# Minibinder variants against an Rrf2 family regulator

The target was an Rrf2 family transcriptional regulator from Nitriliruptoria.

Target sequence: MKLTLGRRADYSVRAVLDLARHHGRGRRTARAIAAEMAVPATYLPALLAELVRAELVVSVAGRSGGYELARAPETISLLEVIEAVDEDPPRECVLRGGPCRWQDACAVHEPLGEAREALRASLAGATFAELVRRDRELESAETVPEGAGSGGAAG

Starting binder sequence: DEQEEIFEELAEYLFEEAEVVAGRNPELAEAVREIVEWLYRNYDNFDEREQRRMIRILRFLVWVIRIMSR

Folding the sequences together gives this model.
Amino acid sequence: MKLTLGRRADYSVRAVLDLARHHGRGRRTARAIAAEMAVPATYLPALLAELVRAELVVSVAGRSGGYELARAPETISLLEVIEAVDEDPPRECVLRGGPCRWQDACAVHEPLGEAREALRASLAGATFAELVRRDRELESAETVPEGAGSGGAAG
Amino acid sequence: DEQEEIFEELAEYLFEEAEVVAGRNPELAEAVREIVEWLYRNYDNFDEREQRRMIRILRFLVWVIRIMSR
């Protein structure tokens, strides 16, 4: 896993969150996802195609078509979506994104390796069912405090 | 240096947020803290391009904390 968030990963997480929120309640069009989750309409079709290729999303053609999750939200993790759209080749340097230029011991790679794996495990445990549950709970509380939940977008 | 100032602000934010998160998600808090501590300690040992990458790592950790703390 890269330790950086690409625009593609952020937008893909938003798209999957929208689909998870509507799971079992009908398919979502790309237009609806883009509008609801503030994802640029020009980028979203390519991201959805990648998510379909990764078997996280299914696309159905026709008048009642659209997109839906390929699996139940409790089986799809935040990590899976991040990795589906951000290529993270094995043994890449955390700082540079390319092959590690230090042969036997990377001053960055080795010390951060354990922490990176722990972070990766936390993200693997974060399911979209859990994210939807938290999102709904925060919406109820946030009708009182402004702005706390609006920052789903990248920083 | 403007870049170093951004780095320090993000690192301090993350140290504080890791403490807030530790009660609910101690494994995440520990992982974040370890990464931020290492980057903070070593910032001056790397060149400007690598330092920009470190800032992007801190921004990613901010995003992770926000999405997983919700």
């Amino acid at each position: 896993m890269k330790l950086t968030l690409g625009r593609r990963a952020d937008y893909s997480v938003r798209a999957v969150l929208d689909l998870a929120r509507h799971h079992g309640r009908g398919r979502r069009t790309a237009r609806a996802i883009a509008a609801e989750m503030a994802v640029p309409a020009t980028y979203l079709p390519a991201l959805l195609a990648e998510l379909v290729r990764a078997e996280l999303v299914v696309s159905v053609a026709g008048r009642s078509g659209g997109y839906e999750l390929a699996r139940a939200p409790e089986t799809i993790s935040l990590l899976e979506v991040i990795e589906a759209v951000d290529e993270d080749p094995p043994r890449e340097c955390v700082l540079r994104g390319g092959p590690c230029r230090w042969q036997d011991a990377c001053a960055v790679h080795e010390p951060l390796g354990e922490a990176r794996e722990a972070l990766r495990a936390s993200l693997a445990g974060a399911t979209f069912a859990e994210l939807v549950r938290r999102d709904r709970e925060l919406e109820s509380a946030e009708t009182v405090p402004e702005g706390a939940g609006s920052g789903g977008a990248a920083g | 240096d403007e870049q170093e100032e951004i780095f320090e602000e993000l690192a301090e934010y993350l140290f504080e947020e890791a403490e807030v998160v530790a009660g609910r998600n101690p494994e995440l808090a520990e992982a974040v803290r370890e990464i931020v501590e290492w980057l903070y300690r070593n910032y001056d040992n790397f060149d400007e391009r690598e330092q920009r990458r470190m800032i992007r790592i801190l921004r990613f950790l901010v995003w992770v904390i926000r999405i997983m703390s919700r």

All structures and outcomes here were computed, and none has been tested by experiment.

## N25D+E27N

Predicted binding of the N25D+E27N variant was on par with that of the starting design, which remained the running best. Binder loop position 25 had no lasting target contact as Asn or Asp. In helix 2, Asn27 only grazed the target's Ser122, as Glu27 had. Both positions seemed too peripheral for these polar swaps to matter.

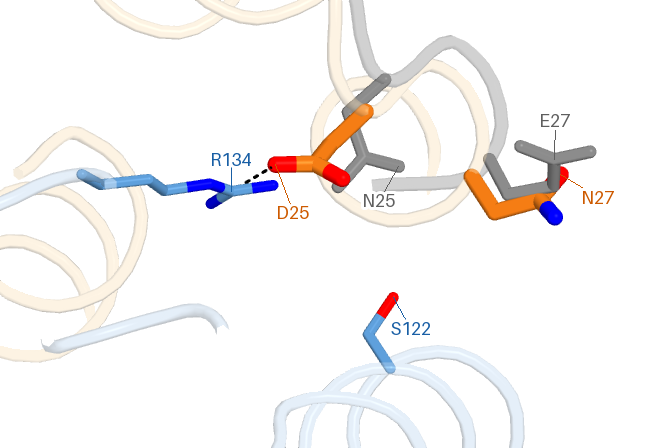
N25D+E27N near target Ser122 and Arg134, with old side chains in gray, new ones in orange and target residues in blue. Here and below, any dashes link polar atoms that lie close in one sampled model; a bond that most other predictions lack is treated as absent in the text.

## N25D+I57T+M68I

N25D+I57T+M68I amounted to a large predicted downgrade and was dropped. In binder helix 3, Ile57 had rested against the target's Leu3, while Met68 had met Ser122 and made a backbone hydrogen bond to Arg134. The variant could not be placed reliably on the target. N25D had already been tolerated, so suspicion fell on the helix swaps, particularly the smaller, more polar Thr facing a leucine.

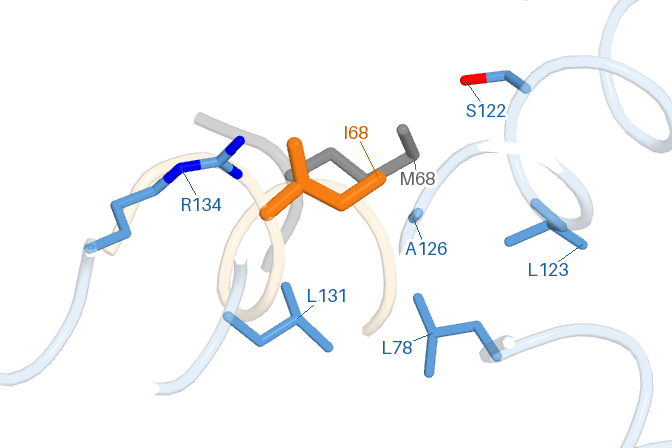
M68I with target Leu78, Ser122, Leu123, Ala126, Leu131 and Arg134.

## E34R+F46Y+F60P

In the E34R+F46Y+F60P variant, predicted recognition of the target was far poorer, and the swaps were discarded. No dependable binding arrangement emerged. The binder's Glu34 had only brushed target Ala115, but its loop residue Phe46 had lain against Leu95, Trp102 and Val108, and its Phe60 had covered Met1, Leu3, Thr4 and Leu5. Pro60 was the likeliest cause, since it removed that broad aromatic surface and would disrupt the backbone hydrogen bonding of helix 3.

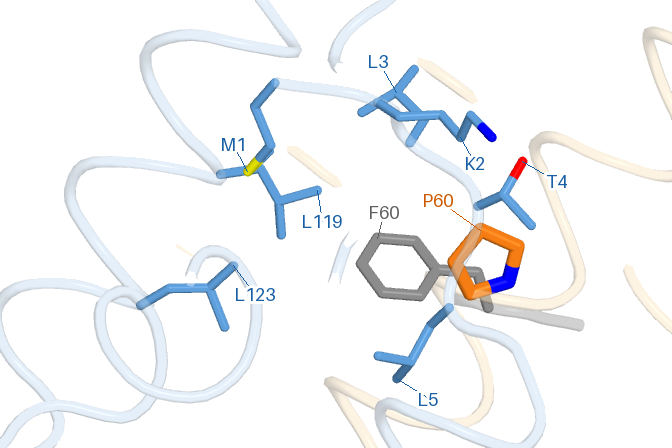
F60P beside target Met1 through Leu5, Leu119 and Leu123.

## E34M+E50Q

E34M+E50Q left the binder neither tighter nor looser in the prediction, so the starting design stayed. In helix 2, Met34 made fuller contact with the target's Ala115 than Glu had. In helix 3, neutral Gln50 gave up the salt bridge to target Arg96 and only skimmed that residue and Leu95. Either the gain offset the loss or neither contact mattered much.

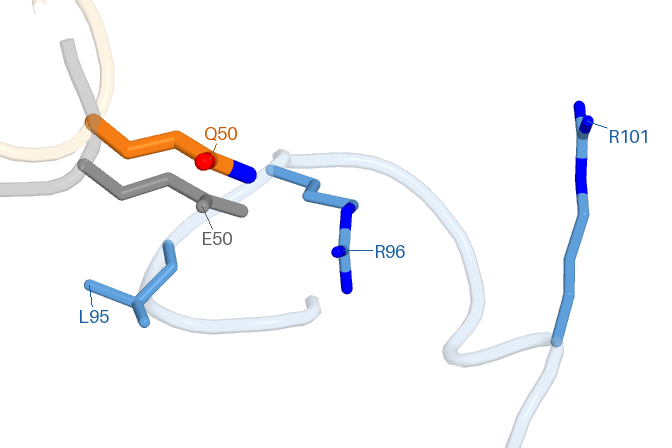
E50Q near target Leu95, Arg96 and Arg101.

## E30K+M68I

Predicted binding of E30K+M68I was stronger, and this variant became the running best. Binder position 30, in helix 2, stayed clear of the target as Glu and as Lys. Ile68 kept the contact with target Ser122 and added Leu78, Leu123 and Ala126, a nonpolar patch plausibly suited to a compact, branched side chain. Position 68 lost its backbone hydrogen bond to Arg134, but the binder's Arg70 gained one. Binder Ala31 also reached target Ala115, and Leu61 reached Leu119.

The contacts pointed to Ile68, although Lys30 could have helped indirectly. The result also made I57T the stronger suspect in N25D+I57T+M68I.

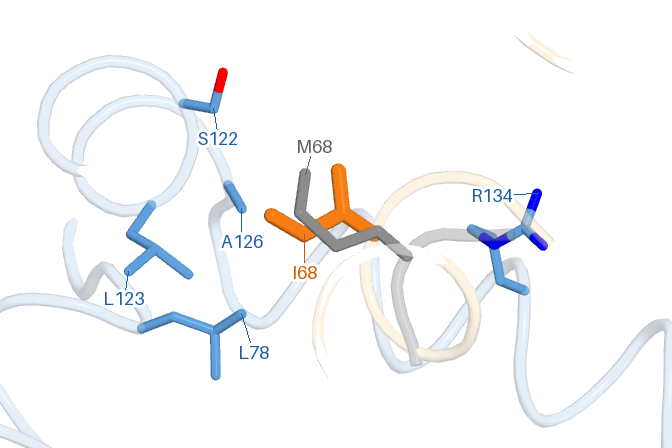
M68I among target Leu78, Ser122, Leu123, Ala126 and Arg134.

## E27N+E50Q+I67L

E27N+E50Q+I67L was a predicted downgrade and was not kept. The binder's Asn27 remained at the fringe, near target Ala118 and Ser122, and Gln50 again lost the Arg96 salt bridge. In helix 3, Leu67 met target Leu78 and Leu131 just as Ile had, while binder Leu61 lost Leu119. E27N and E50Q had each been tolerated before, so the cost may have come from Leu67 or from the combination.

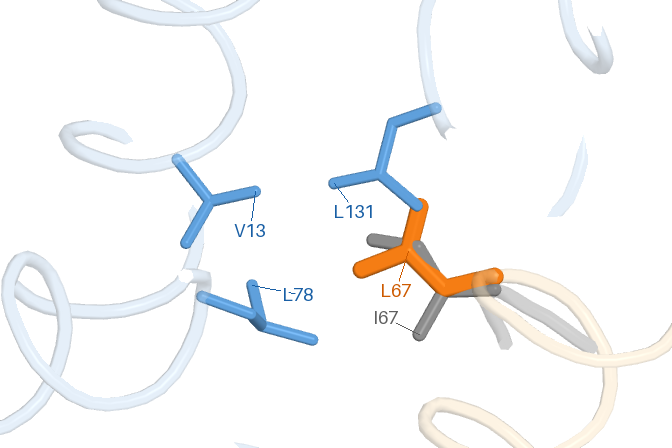
I67L beside target Val13, Leu78 and Leu131.

## N25H+I35L+F46Q

With N25H+I35L+F46Q, modelled recognition was much poorer, and the running best stood. The binder's His25 lost a faint contact with target Ser122. In helix 2, Leu35 kept Leu112 and Ala115 but no longer reached Leu119. Polar Gln46 only grazed Leu95 and Arg96, where Phe had sat firmly. Binder Ile68 also lost Leu123 and Ala126, and Glu34 came near the similarly charged target Glu114. Thinner hydrophobic contact in several places probably contributed.

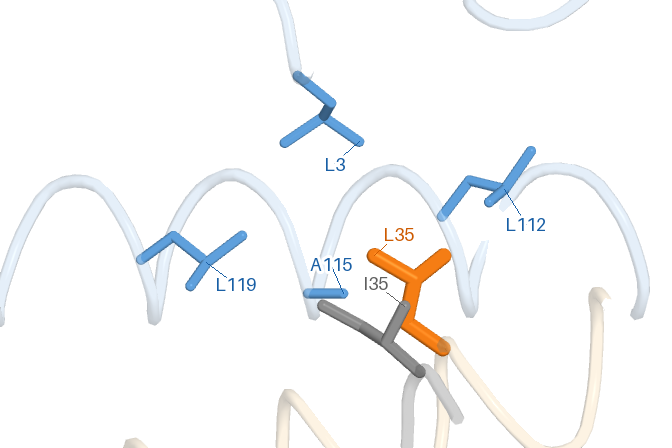
I35L with target Leu3, Leu112, Ala115 and Leu119.

## L28Q+E50D

L28Q+E50D was predicted to make a far looser binder and was set aside. Leu28, in binder helix 2, had lightly touched target Leu119 and Ser122, and Glu50 had paired with Arg96. The variant's position on the target was uncertain. Losing the salt bridge alone seemed an inadequate explanation, given E34M+E50Q. Gln28 may have disturbed nonpolar packing, or Asp, which favors helices less than Glu, may have unsettled helix 3.

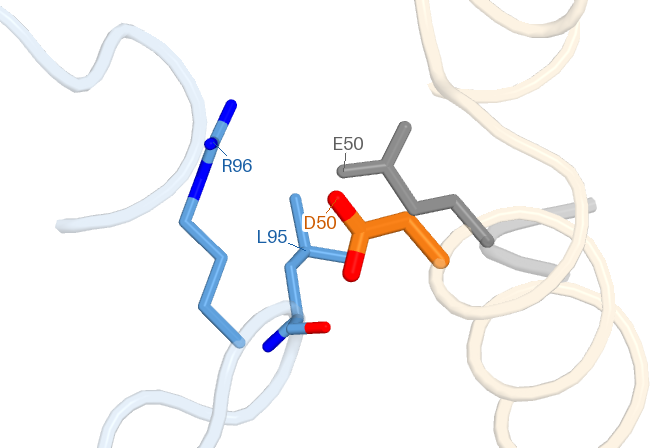
E50D near target Leu95 and Arg96.

## R24W+I35Y+W38V

The R24W+I35Y+W38V variant had weaker predicted binding than the running best and went no further. In binder helix 1, Trp24 replaced a like-charge approach to target Arg134 with direct contact. Tyr35 kept the partners of Ile and added Leu3 and Arg116. The smaller Val38, in helix 2, retained Val108 and Leu112 but exchanged Leu95 for Pro111.

Binder Leu28 and Leu39 gained contact with target Ser122 and Leu112, respectively, while Ile68 lost Ser122 and Leu123. Redistributing bulk along helix 2 may have fitted it more closely at the expense of helix 3.

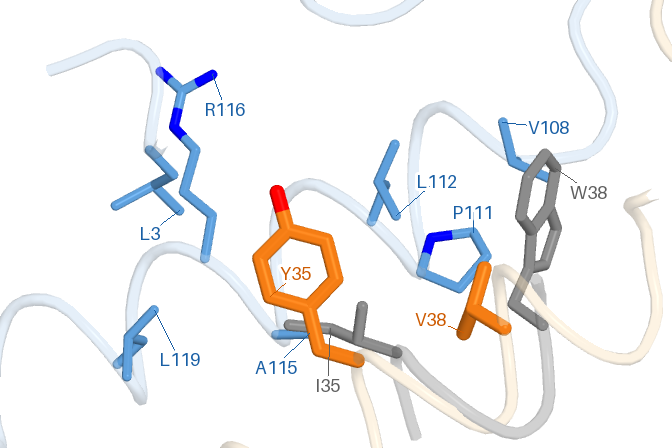
I35Y+W38V with target Leu3, Val108, Pro111, Leu112, Ala115, Arg116 and Leu119.

## E27K+L28F+R53N

E27K+L28F+R53N came out as a severe downgrade to predicted binding and was dropped. The binder's Lys27, like Glu, hardly met target Ala118, while the larger Phe28 settled against Ala118 and Leu119. In helix 3, Asn53 kept the Leu95 contact that Arg had made and hydrogen bonded to that residue's backbone. Binder Arg49 also bonded to the backbone of Arg96.

However, binder Trp38 lost target Leu112, Met54 lost Leu95, and Ile57 lost Val94. The new interactions apparently did not make up for those hydrophobic contacts.

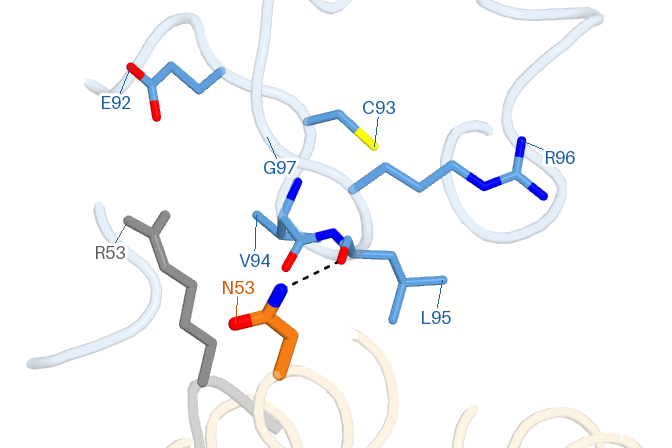
R53N beside the target stretch from Glu92 to Gly97.

## R53N+I67V

In R53N+I67V, computed recognition was far poorer, so neither swap was retained. Binder Asn53 and Arg49 again bonded to the target backbone at Leu95 and Arg96. The binder shifted, and its shorter Val67 left Leu78 and Leu131 for Leu119, which Val64 also reached. Binder Trp38 lost Leu112 again, Ile57 lost Leu3, and Ile68 lost Ser122. The recurring pattern suggested that Asn53 drew the binder into a less favorable fit, although it was never tried alone.

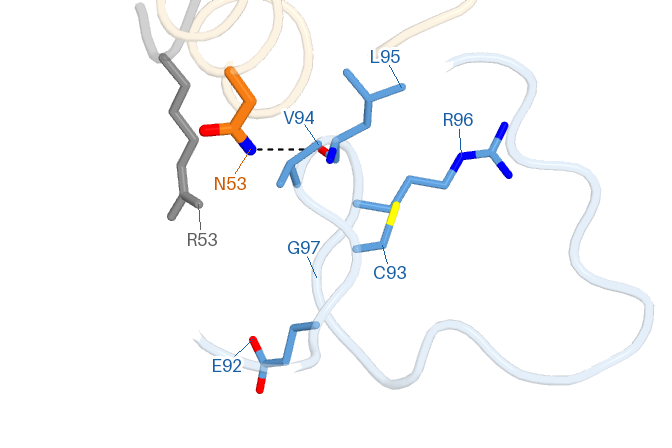
R53N with target Val94, Leu95, Arg96 and their neighbors.

## A31M+I67D+S69W

A31M+I67D+S69W gave a much looser binder in the prediction and was discarded. No trustworthy complex was obtained. The binder's small Ala31 had fitted against target Ala115 and Leu119, where Met might be crowded. Asp67 put a charge where Ile had met Leu78 and Leu131. Trp69 added bulk at the end of helix 3, where the backbone of Ser had bonded to Arg134. Any of these could have contributed.

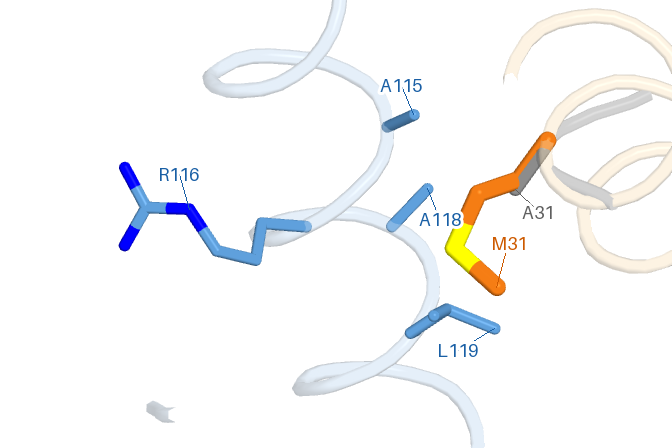
A31M, laid onto the earlier design's pose, with target Ala115, Arg116, Ala118 and Leu119.

## A22E+F46L+I67L

Predicted binding of A22E+F46L+I67L was far weaker, leaving the running best unchanged. Binder position 22, in helix 1, made no lasting contact before or after. Leu46 only skimmed target Leu95 and Arg101, lacking the firm contact of Phe, and Leu67 kept Leu131 but lost Leu78. Binder Met54 also lost Leu95, and Ile68 lost Leu123.

Around the binder's loop, Asn45 gained a backbone hydrogen bond to target Arg101 and Asp47 a salt bridge to Arg96, although Arg49 approached that same positive charge. These polar gains seemed a poor substitute for nonpolar contact.

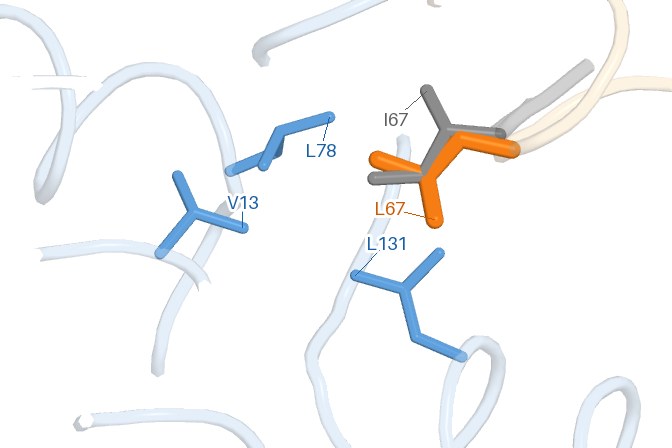
I67L near target Val13, Leu78 and Leu131.

## E27N+E34M+I67L

E27N+E34M+I67L was neutral for predicted binding and was not carried forward. Binder Asn27 settled against target Ser122, and Met34 against Glu114 and Ala115. Leu67 kept Leu78 but lost Leu131. Binder Asn25 gained a hydrogen bond to Ser122 and Lys30 a salt bridge to Glu114, while Leu61 lost Leu119 and Ile68 lost Ser122. Gains and losses may have balanced, and Leu67 was evidently tolerable in this combination.

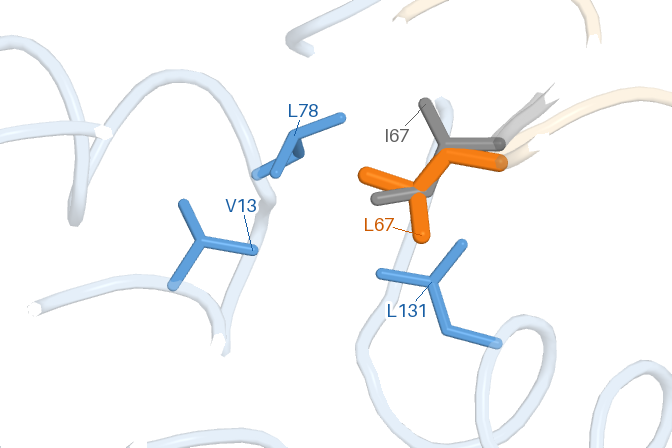
I67L alongside target Val13, Leu78 and Leu131.

## R24L+R53H+I67M

In the R24L+R53H+I67M variant, predicted recognition was better, and it became the running best. The binder's Leu24 had no lasting target contact, but it removed a positive charge near target Arg134. His53 preserved the contact with Leu95, and flexible Met67 held Leu78 without Leu131. Binder Trp38 lost Leu95, and Ile57 lost Val94.

Added contact did not explain the gain. Reduced repulsion was plausible, both near Arg134 and where largely neutral His replaced Arg near target Arg96, but no swap was isolated.

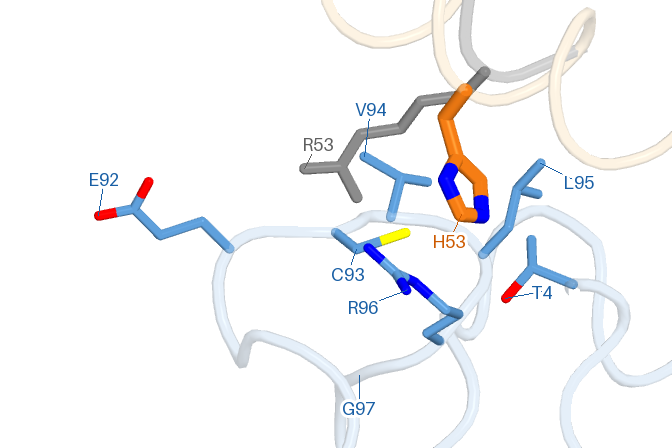
R53H with target Thr4 and Glu92 through Gly97.

## L39F+E50Q+H53R

L39F+E50Q+H53R made the binder looser in the prediction and was not adopted. In helix 2, Phe39 reached target Leu95 and Leu112, where Leu had made no lasting contact. Gln50 met Leu95 and Arg96, whereas Glu50 had been disengaged in the running best. Arg53 extended beyond Leu95 to Val94 and Arg96 and hydrogen bonded to the Val94 backbone.

Meanwhile, binder Ile35 lost Leu112 and Ile68 lost Leu123. Those losses, or the return of a positive charge near Arg96, may have outweighed the additions.

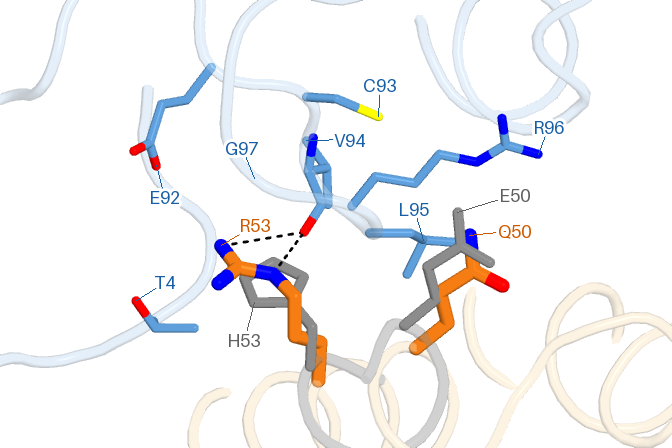
H53R+E50Q with target Thr4 and Glu92 through Gly97.

## Final design and target preferences

The best design carried R24L+E30K+R53H+I67M+M68I. Its predicted binding was far better than that of the start, and its interface was modelled with confidence.

Final binder sequence: DEQEEIFEELAEYLFEEAEVVAGLNPELAKAVREIVEWLYRNYDNFDEREQRHMIRILRFLVWVIRMISR

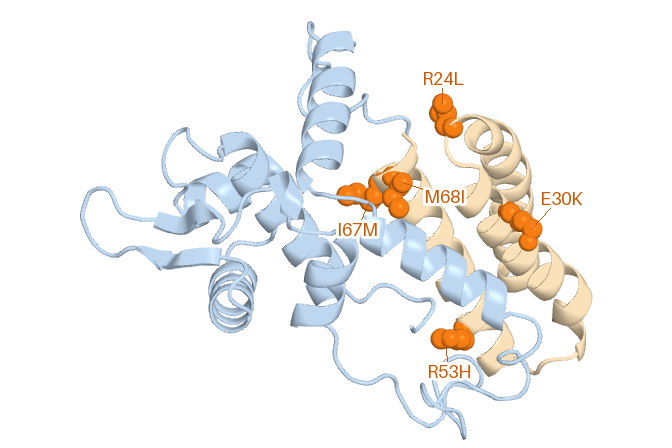
The final complex, with the target in pale blue, the binder in pale orange and side chains that differ from the start as orange spheres.

The predictions favored a largely hydrophobic face on two binder helices. In helix 3, aromatic Phe60 covered the target's N-terminus and Leu119, and Trp63 met Leu5, Val13, Leu78 and Ile82. Nonpolar Met54, Ile57 and Val64 lay against target Leu95, Leu3 and the Leu119/Leu123 pair, respectively. Met or Ile suited position 67 beside Leu78, while Leu gave mixed results. Branched Ile68 fitted among Leu78, Ser122, Leu123 and Ala126.

In helix 2, the favored design kept Leu28 against target Ser122, small Ala31 against Ala115, Ile35 against Leu112 and Ala115, and bulky Trp38 over Ala107, Val108, Pro111 and Leu112. It also kept Phe46 in the loop and carried Leu24 and His53 in place of arginines that had lain near the target's own.

Because swaps always came in groups, these preferences were inferences. The predictions disfavored variants with proline in helix 3, polar replacements at binder positions 28, 46, 57 or 67, Asn at 53, or added bulk at 31. Above all, they favored preserving hydrophobic contact with target Leu112 and Leu123: variants that lost either fared worse, even when they gained hydrogen bonds or salt bridges elsewhere.